User: The target is an archaeal CopG family transcriptional regulator.

Target sequence: MSYVTVSAKIPRRLKEMLERYGIKPGPVIRKALEEEVRKRVLEELEEKAKELSARLSHISDEEVASLIREDREGR

Starting binder: SRLLELLNRGFDREEGEAIIRQMLEALDRLEAVVEGMEDEEERRRERRRVRAMRRVLRRALEGPPDPEGEREYFKREISQFEKVLKSQ

Backbone model:
Amino acid sequence: MSYVTVSAKIPRRLKEMLERYGIKPGPVIRKALEEEVRKRVLEELEEKAKELSARLSHISDEEVASLIREDREGR
Amino acid sequence: SRLLELLNRGFDREEGEAIIRQMLEALDRLEAVVEGMEDEEERRRERRRVRAMRRVLRRALEGPPDPEGEREYFKREISQFEKVLKSQ
Repeated sequence: MSYVTVSAKIPRRLKEMLERYGIKPGPVIRKALEEEVRKRVLEELEEKAKELSARLSHISDEEVASLIREDREGR
Repeated sequence: SRLLELLNRGFDREEGEAIIRQMLEALDRLEAVVEGMEDEEERRRERRRVRAMRRVLRRALEGPPDPEGEREYFKREISQFEKVLKSQ
């Protein structure tokens, strides 16, 4: 499909260390951005799962038992 | 029928299904990121995780065979989803 460029300024010393250790910034940046996006989507999923769990915990066992008794007697 | 209506006041099925559908949409976004990953081993592992999560959510949308068990059914399915979400 298509690619876009992202850029950032970094301290000169950081660039010197990247060169010293043979680290190519492109692949590192790409992986970091992919991981950040994935993290955010997984957090969204976890929040929605917790919302469902919270909604499901509203009715206590005693309330259920009371409703069952009421339904039988209301027949 | 009336008992089922009272039990459902605490959990609106339509709201629950809407949240599950939003989660399926989020999984589509996650899959797009996963398919762009360069590391083949990580990509395959993450793809398997996305597929497992999607399967659990689709089962949750099918609903329980018994209306009286609906709340417990959804509780089990969401617990399963959370386990898959936190795996690896």

Expert: All structures and outcomes here are computed predictions, with no binding measurements behind them.

User: What do the binder substitutions G10A, F11M and F81H do? G10 grazes target R55, H58 and I59, loop residue F11 rests on target R55 and L56, and F81 in helix 4 covers target L45 and A49.

Expert: Predicted binding is weaker. Neither A10 nor M11 keeps a steady contact, H81 meets target L42, and the binder shifts, losing touch with target L67. Polar histidine may suit this hydrophobic patch less than phenylalanine.

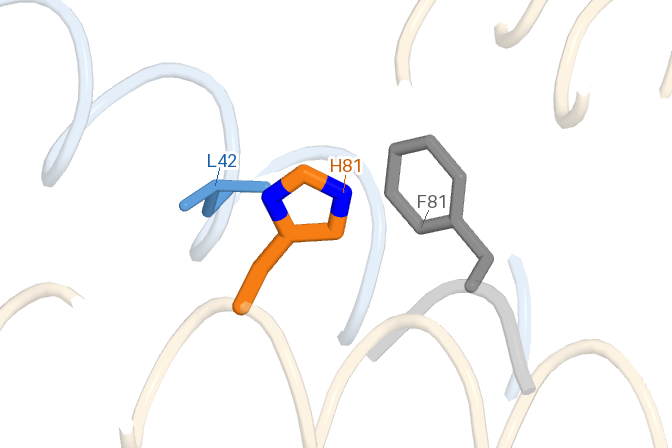
F81H near target L42, with the old binder overlaid on the new pose, the old side chain gray, the new orange and target residues blue. Throughout, dashed lines are the polar contacts of just the one model drawn; the text counts only contacts that most of the models share.

User: What about L6F, A26K and E38K? L6 touches target L67, A26 touches target L45, and loop residue E38 forms a salt bridge with target R30.

Expert: Predicted binding is far weaker, and the binder cannot be placed reliably. Plausibly, K38 repels the target arginine and K26 puts charge against a leucine, but the effects cannot be separated.

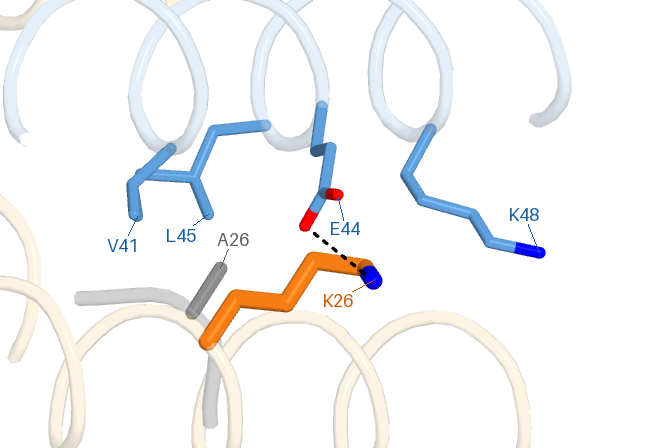
A26K with target V41, E44, L45 and K48.

User: And L6R, I78L and K86H? L6 contacts target L67, while in helix 4, I78 lies against target A49 and L52 and K86 skims target E46.

Expert: This variant has stronger predicted binding and becomes the parent sequence. R6 still touches target L67, L78 extends its contacts to target S53, and H86 hydrogen-bonds to target E46. Leucine's shape and the hydrogen bond may both help.

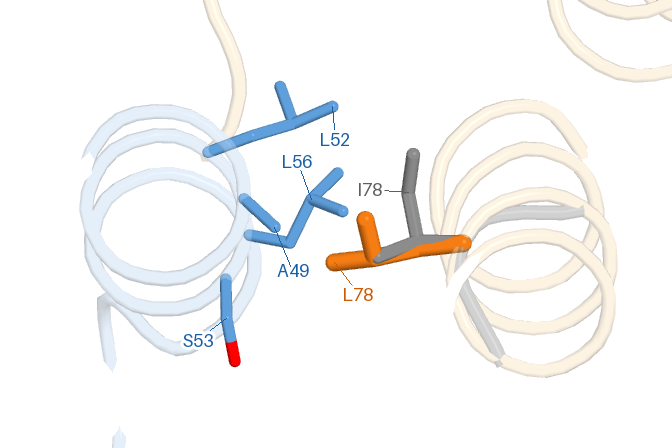
I78L with target A49, L52, S53 and L56, the old binder overlaid on the new pose.

User: How do L3F, R6Y, I19Y and L30I fare? L3 and R6 touch target L67. In helix 2, I19 sits among target K48, E51, L52 and R55, and L30 meets target R38.

Expert: Predicted binding is much weaker, with no dependable pose. The added rings may crowd the interface, particularly at the closely surrounded position 19.

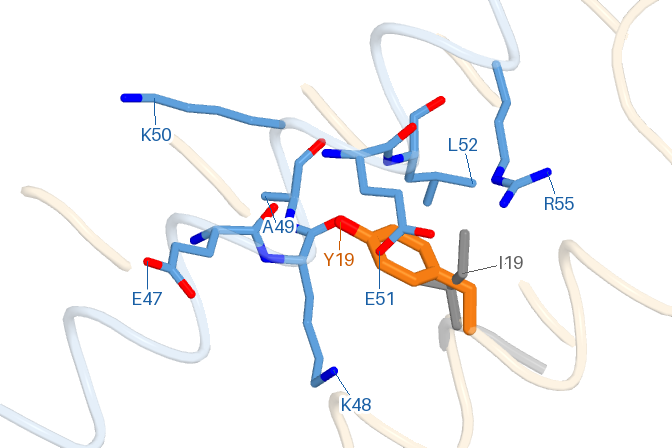
I19Y near target K48, E51, L52 and R55, the variant overlaid on the earlier pose.

User: Consider G10A, I20L, L30F and F74Y. G10 brushes target H58, and I20, L30 and F74 contact target L52, R38 and L56, respectively.

Expert: The result is weaker predicted binding. A10 reaches target I59, F30 adds target V41, and L20 and Y74 keep their partners, while binder A26 loses target L45. These contacts do not clearly explain the decline.

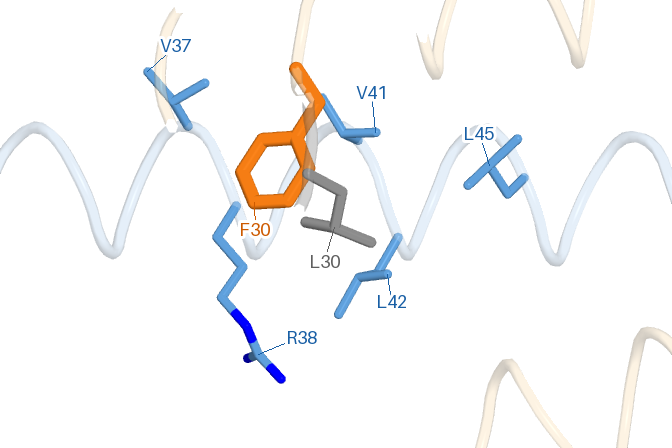
L30F with target V37, R38, V41, L42 and L45.

User: What happens with R6L, F11Y and V33T? R6 leans on target L67, F11 on target L52 and L56, and V33 on target V37.

Expert: Predicted binding weakens. L6 only skims target I59 and E63, Y11 retains just target L56, and T33 stays on target V37. Binder E42 also loses its salt bridge to target K31. Hydroxyl groups beside hydrophobic partners may add to the cost.

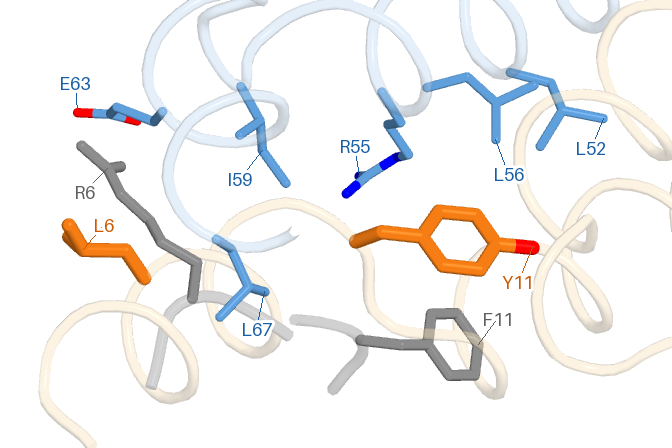
R6L and F11Y with target L52, R55, L56, I59, E63 and L67.

User: And E15N, V33L and R71E? E15 pairs with target R55, V33 touches target V37, and R71 both lies against target L56 and hydrogen-bonds to its backbone.

Expert: Predicted binding is about the same, so the parent sequence stays. N15 touches target R55 without a salt bridge, E71 loses the hydrogen bond, and L33 spreads across target E34, V37 and R38. Either the lost bonds matter little or the larger leucine compensates.

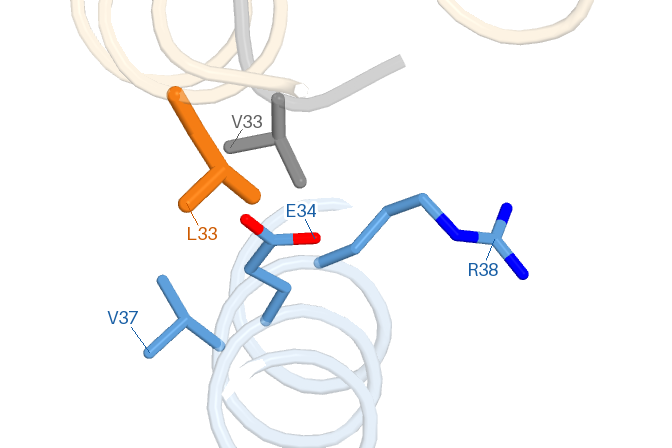
V33L with target E34, V37 and R38.

User: What of R6Q, L27Y and E42L? R6 contacts target L67 and L27 contacts target L45. In helix 3, E42 forms salt bridges with target K31 and R38, though it lies near target E35.

Expert: Predicted binding is far weaker, and no trustworthy pose emerges. Leucine cannot make those salt bridges, and tyrosine may be too bulky at 27; either could contribute.

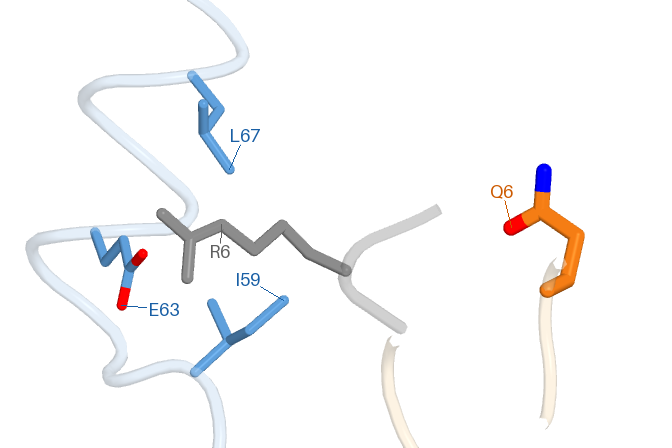
R6Q with target I59, E63 and L67, the variant overlaid on the earlier pose.

User: How about I19V, M23D and L78A? I19 touches target K48, E51, L52 and R55, M23 covers target L45, K48 and A49, and L78 meets target A49, L52 and S53.

Expert: Much weaker binding is predicted, and the binder's placement is uncertain. Valine and alanine probably leave gaps, while aspartate would put a charge in the hydrophobic center of the interface.

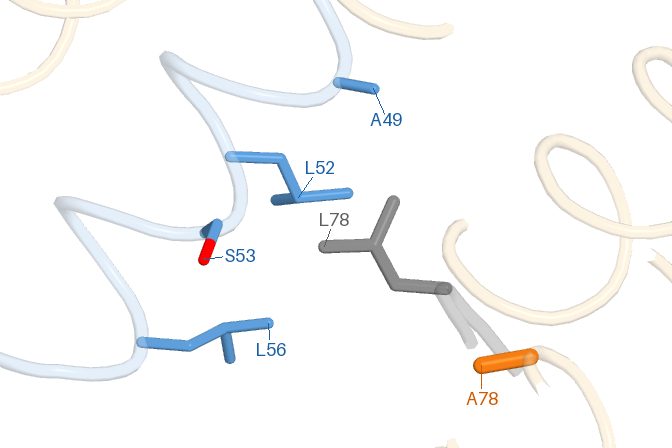
L78A with target A49, L52, S53 and L56, the variant overlaid on the earlier pose.

User: What do F11L, Q22E and L30W do? F11 rests on target L52 and L56, Q22 hydrogen-bonds to target K48, and L30 touches target R38.

Expert: Predicted binding hardly changes, and the variant is not kept. L11 has no steady partner, E22 forms a salt bridge with target K48, and W30 spans target V37, R38 and V41. Binder A26, V33 and L78 lose contacts, so gains and losses may cancel.

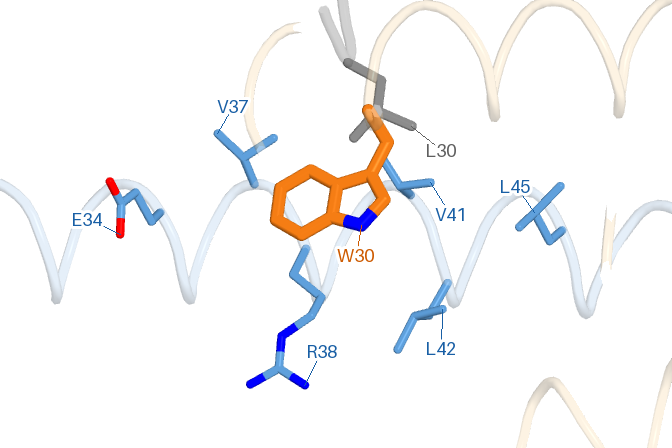
L30W with target E34, V37, R38, V41, L42 and L45.

User: And R2N, E38K, F74L and L78H? R2 has no regular partner, E38 pairs with target R30, F74 touches target L56, and L78 contacts target A49, L52 and S53.

Expert: Here predicted binding is weaker. N2 remains free, L74 keeps its partner, and H78 adds a hydrogen bond to the backbone of target A49. K38 now sits beside target R30, and that repulsion, or a polar ring at 78, may outweigh the new bond.

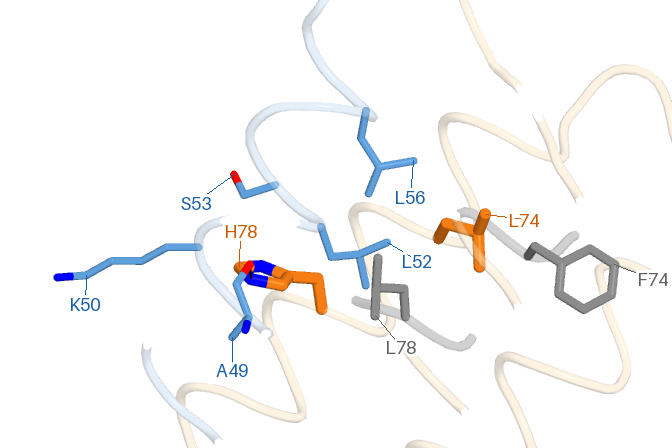
L78H and F74L with target A49, K50, L52, S53 and L56.

User: Suppose the substitutions are R2W, R6Y, E15Y and K75Y. R2 is unengaged, R6 touches target L67, E15 pairs with target R55, and K75 lies along target L56.

Expert: Predicted binding comes out weaker. W2 and Y6 touch target L67, with Y6 also reaching target I59. Y15 hydrogen-bonds to target E51 and leans on target R55, and Y75 stays on target L56. The broader contact leaves this result unexplained.

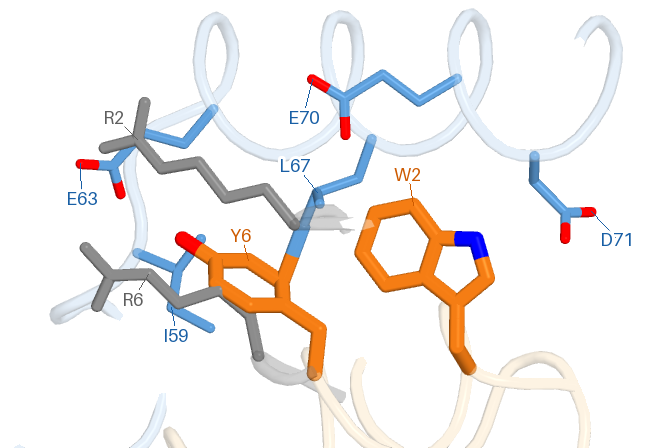
R6Y and R2W with target I59, E63, L67, E70 and D71.

User: What about E15G, G16V and E77A? In helix 2, E15 forms a salt bridge with target R55 and G16 just reaches target L52. E77 has no steady target contact.

Expert: Predicted binding is stronger, making this the new parent sequence. V16 nestles against target L52, plausibly filling space that glycine leaves empty. G15 only grazes target R55, but binder D12 takes over the salt bridge. A77 stays clear of the target, and binder L78 gains target L56.

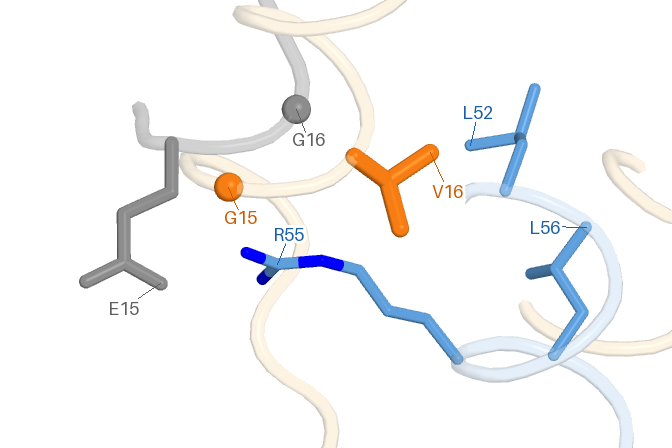
G16V and E15G with target L52, R55 and L56.

User: How do L30Q, R71P and F81P fare? L30 contacts target R38 and V41, R71 hydrogen-bonds to the backbone of target L56 and H58, and F81 covers target L45.

Expert: Predicted binding is far weaker. Q30 keeps only target V41, P71 skims target I59, and P81 has no lasting contact. The prolines probably distort helix 4, since binder L78 and H86 also lose interactions.

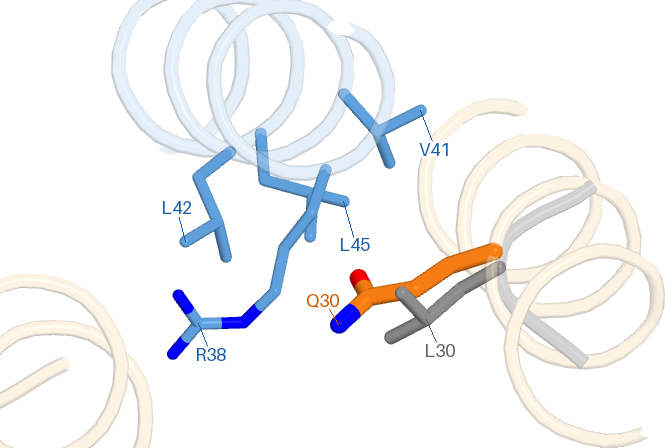
L30Q with target R38, V41, L42 and L45.

User: And R2E, G15D and L85I? In this parent sequence, R2 pairs with target E70, G15 brushes target R55, and L85 touches target E46.

Expert: Predicted binding is essentially unchanged, so the parent sequence stands. E2 disengages, I85 adds target L42, and D15 pairs with target R55 as binder D12 lets go. Trading one acidic partner for another probably gains little.

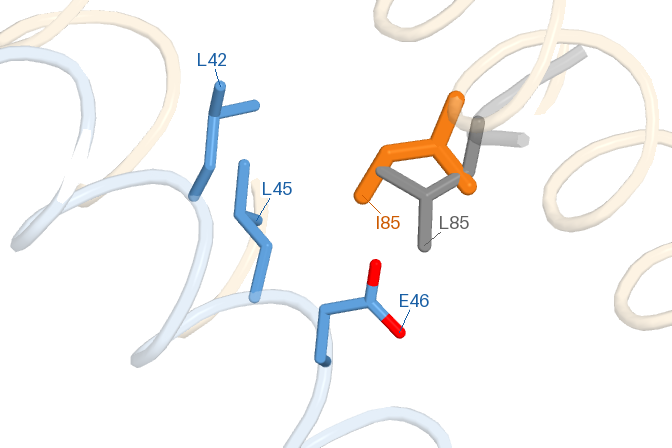
L85I with target L42, L45 and E46.

User: What happens with L27E, L30V and E38P? L27 rests on target L45, L30 on target R38 and V41, and E38 lightly touches target R30.

Expert: This gives much weaker predicted binding. E27 still lies against target L45, V30 loses target R38, and P38 just skims target E34. A charge pressed against leucine is a likely cost, and valine may be too short at 30.

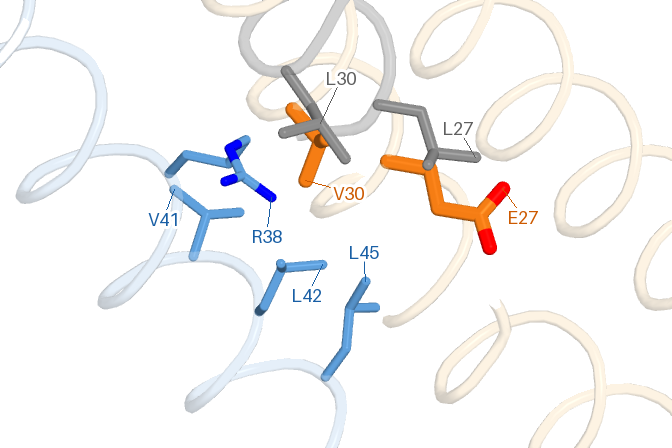
L30V and L27E with target R38, V41, L42 and L45.

User: Consider Q22E, A26I, E35D and G36T, all in helix 2. Q22 hydrogen-bonds to target K48, A26 touches target L45, E35 has no steady partner, and G36 grazes target E34.

Expert: Stronger binding is predicted, and this becomes the parent sequence. E22 forms a salt bridge with target K48, and I26 spans target E44, L45 and K48, although binder L27 loses target L45. D35 and T36 only brush target M1 and E34, respectively. Since Q22E also appears in a variant with no net gain, the fuller packing of isoleucine may be what matters.

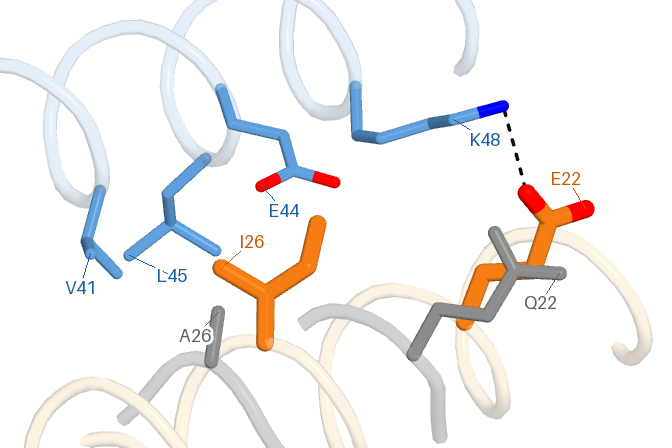
A26I and Q22E with target V41, E44, L45 and K48.

User: What about E22P, F74Y and F81N? E22 pairs with target K48, F74 touches target L56, and F81 covers target L45.

Expert: Predicted binding is far weaker. P22 loses the salt bridge, Y74 stays on target L56, and N81 makes no steady contact. Proline may kink helix 2, and asparagine offers little hydrophobic surface.

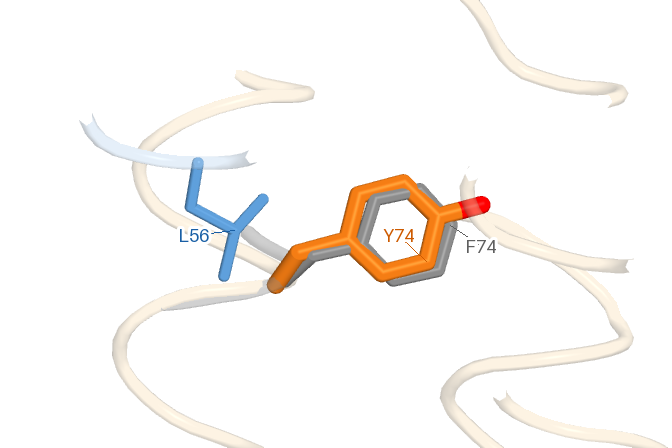
F74Y with target L56, the old binder overlaid on the new pose.

User: Which design is best overall, and what does this target want from a binder?

Expert: The best design carries L6R, E15G, G16V, Q22E, A26I, E35D, G36T, E77A, I78L and K86H. Its modelled interface is confident, and its predicted binding is far stronger than the starting binder's.

Final binder: SRLLERLNRGFDREGVEAIIREMLEILDRLEAVVDTMEDEEERRRERRRVRAMRRVLRRALEGPPDPEGEREYFKRALSQFEKVLHSQ

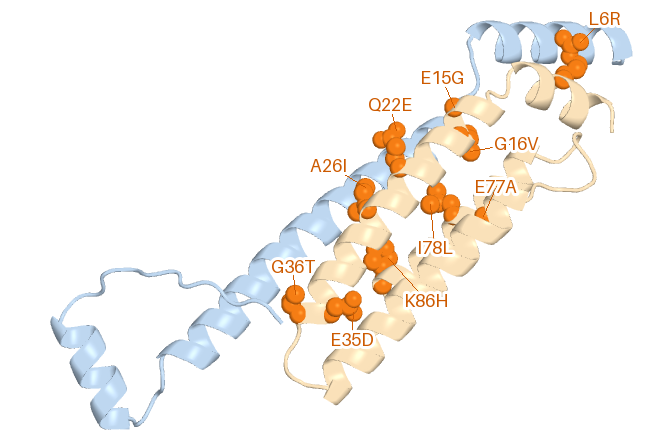
The final complex, with the target pale blue, the binder pale orange and side chains that differ from the start as orange spheres.

Substitutions always come in groups, so individual preferences are inferences. The predictions favor hydrophobic side chains from binder helices 2 and 4 along target V41, L42, L45, A49, L52 and L56. That means aliphatic residues at binder positions 16, 19, 26, 27, 30 and 78, methionine at 23, and phenylalanine at 74 and 81. Position 30 can also accommodate tryptophan, and binder L3 and L7 extend the interface to target L67.

Around this core, the predictions favor complementary charges: acids at binder 12, 22, 38 and 42 facing target R55, K48, R30 and the K31/R38 pair, respectively, and arginines at binder 6 and 29 facing target E70 and E44. Binder H86 adds a hydrogen bond to target E46, while the backbone bonds from binder R71 appear more expendable.

The predictions disfavor charged or polar replacements in the core, smaller side chains at binder 19, 30 or 78, lysine facing target R30, prolines within the contacting helices, and several extra aromatic rings added merely to enlarge the contact.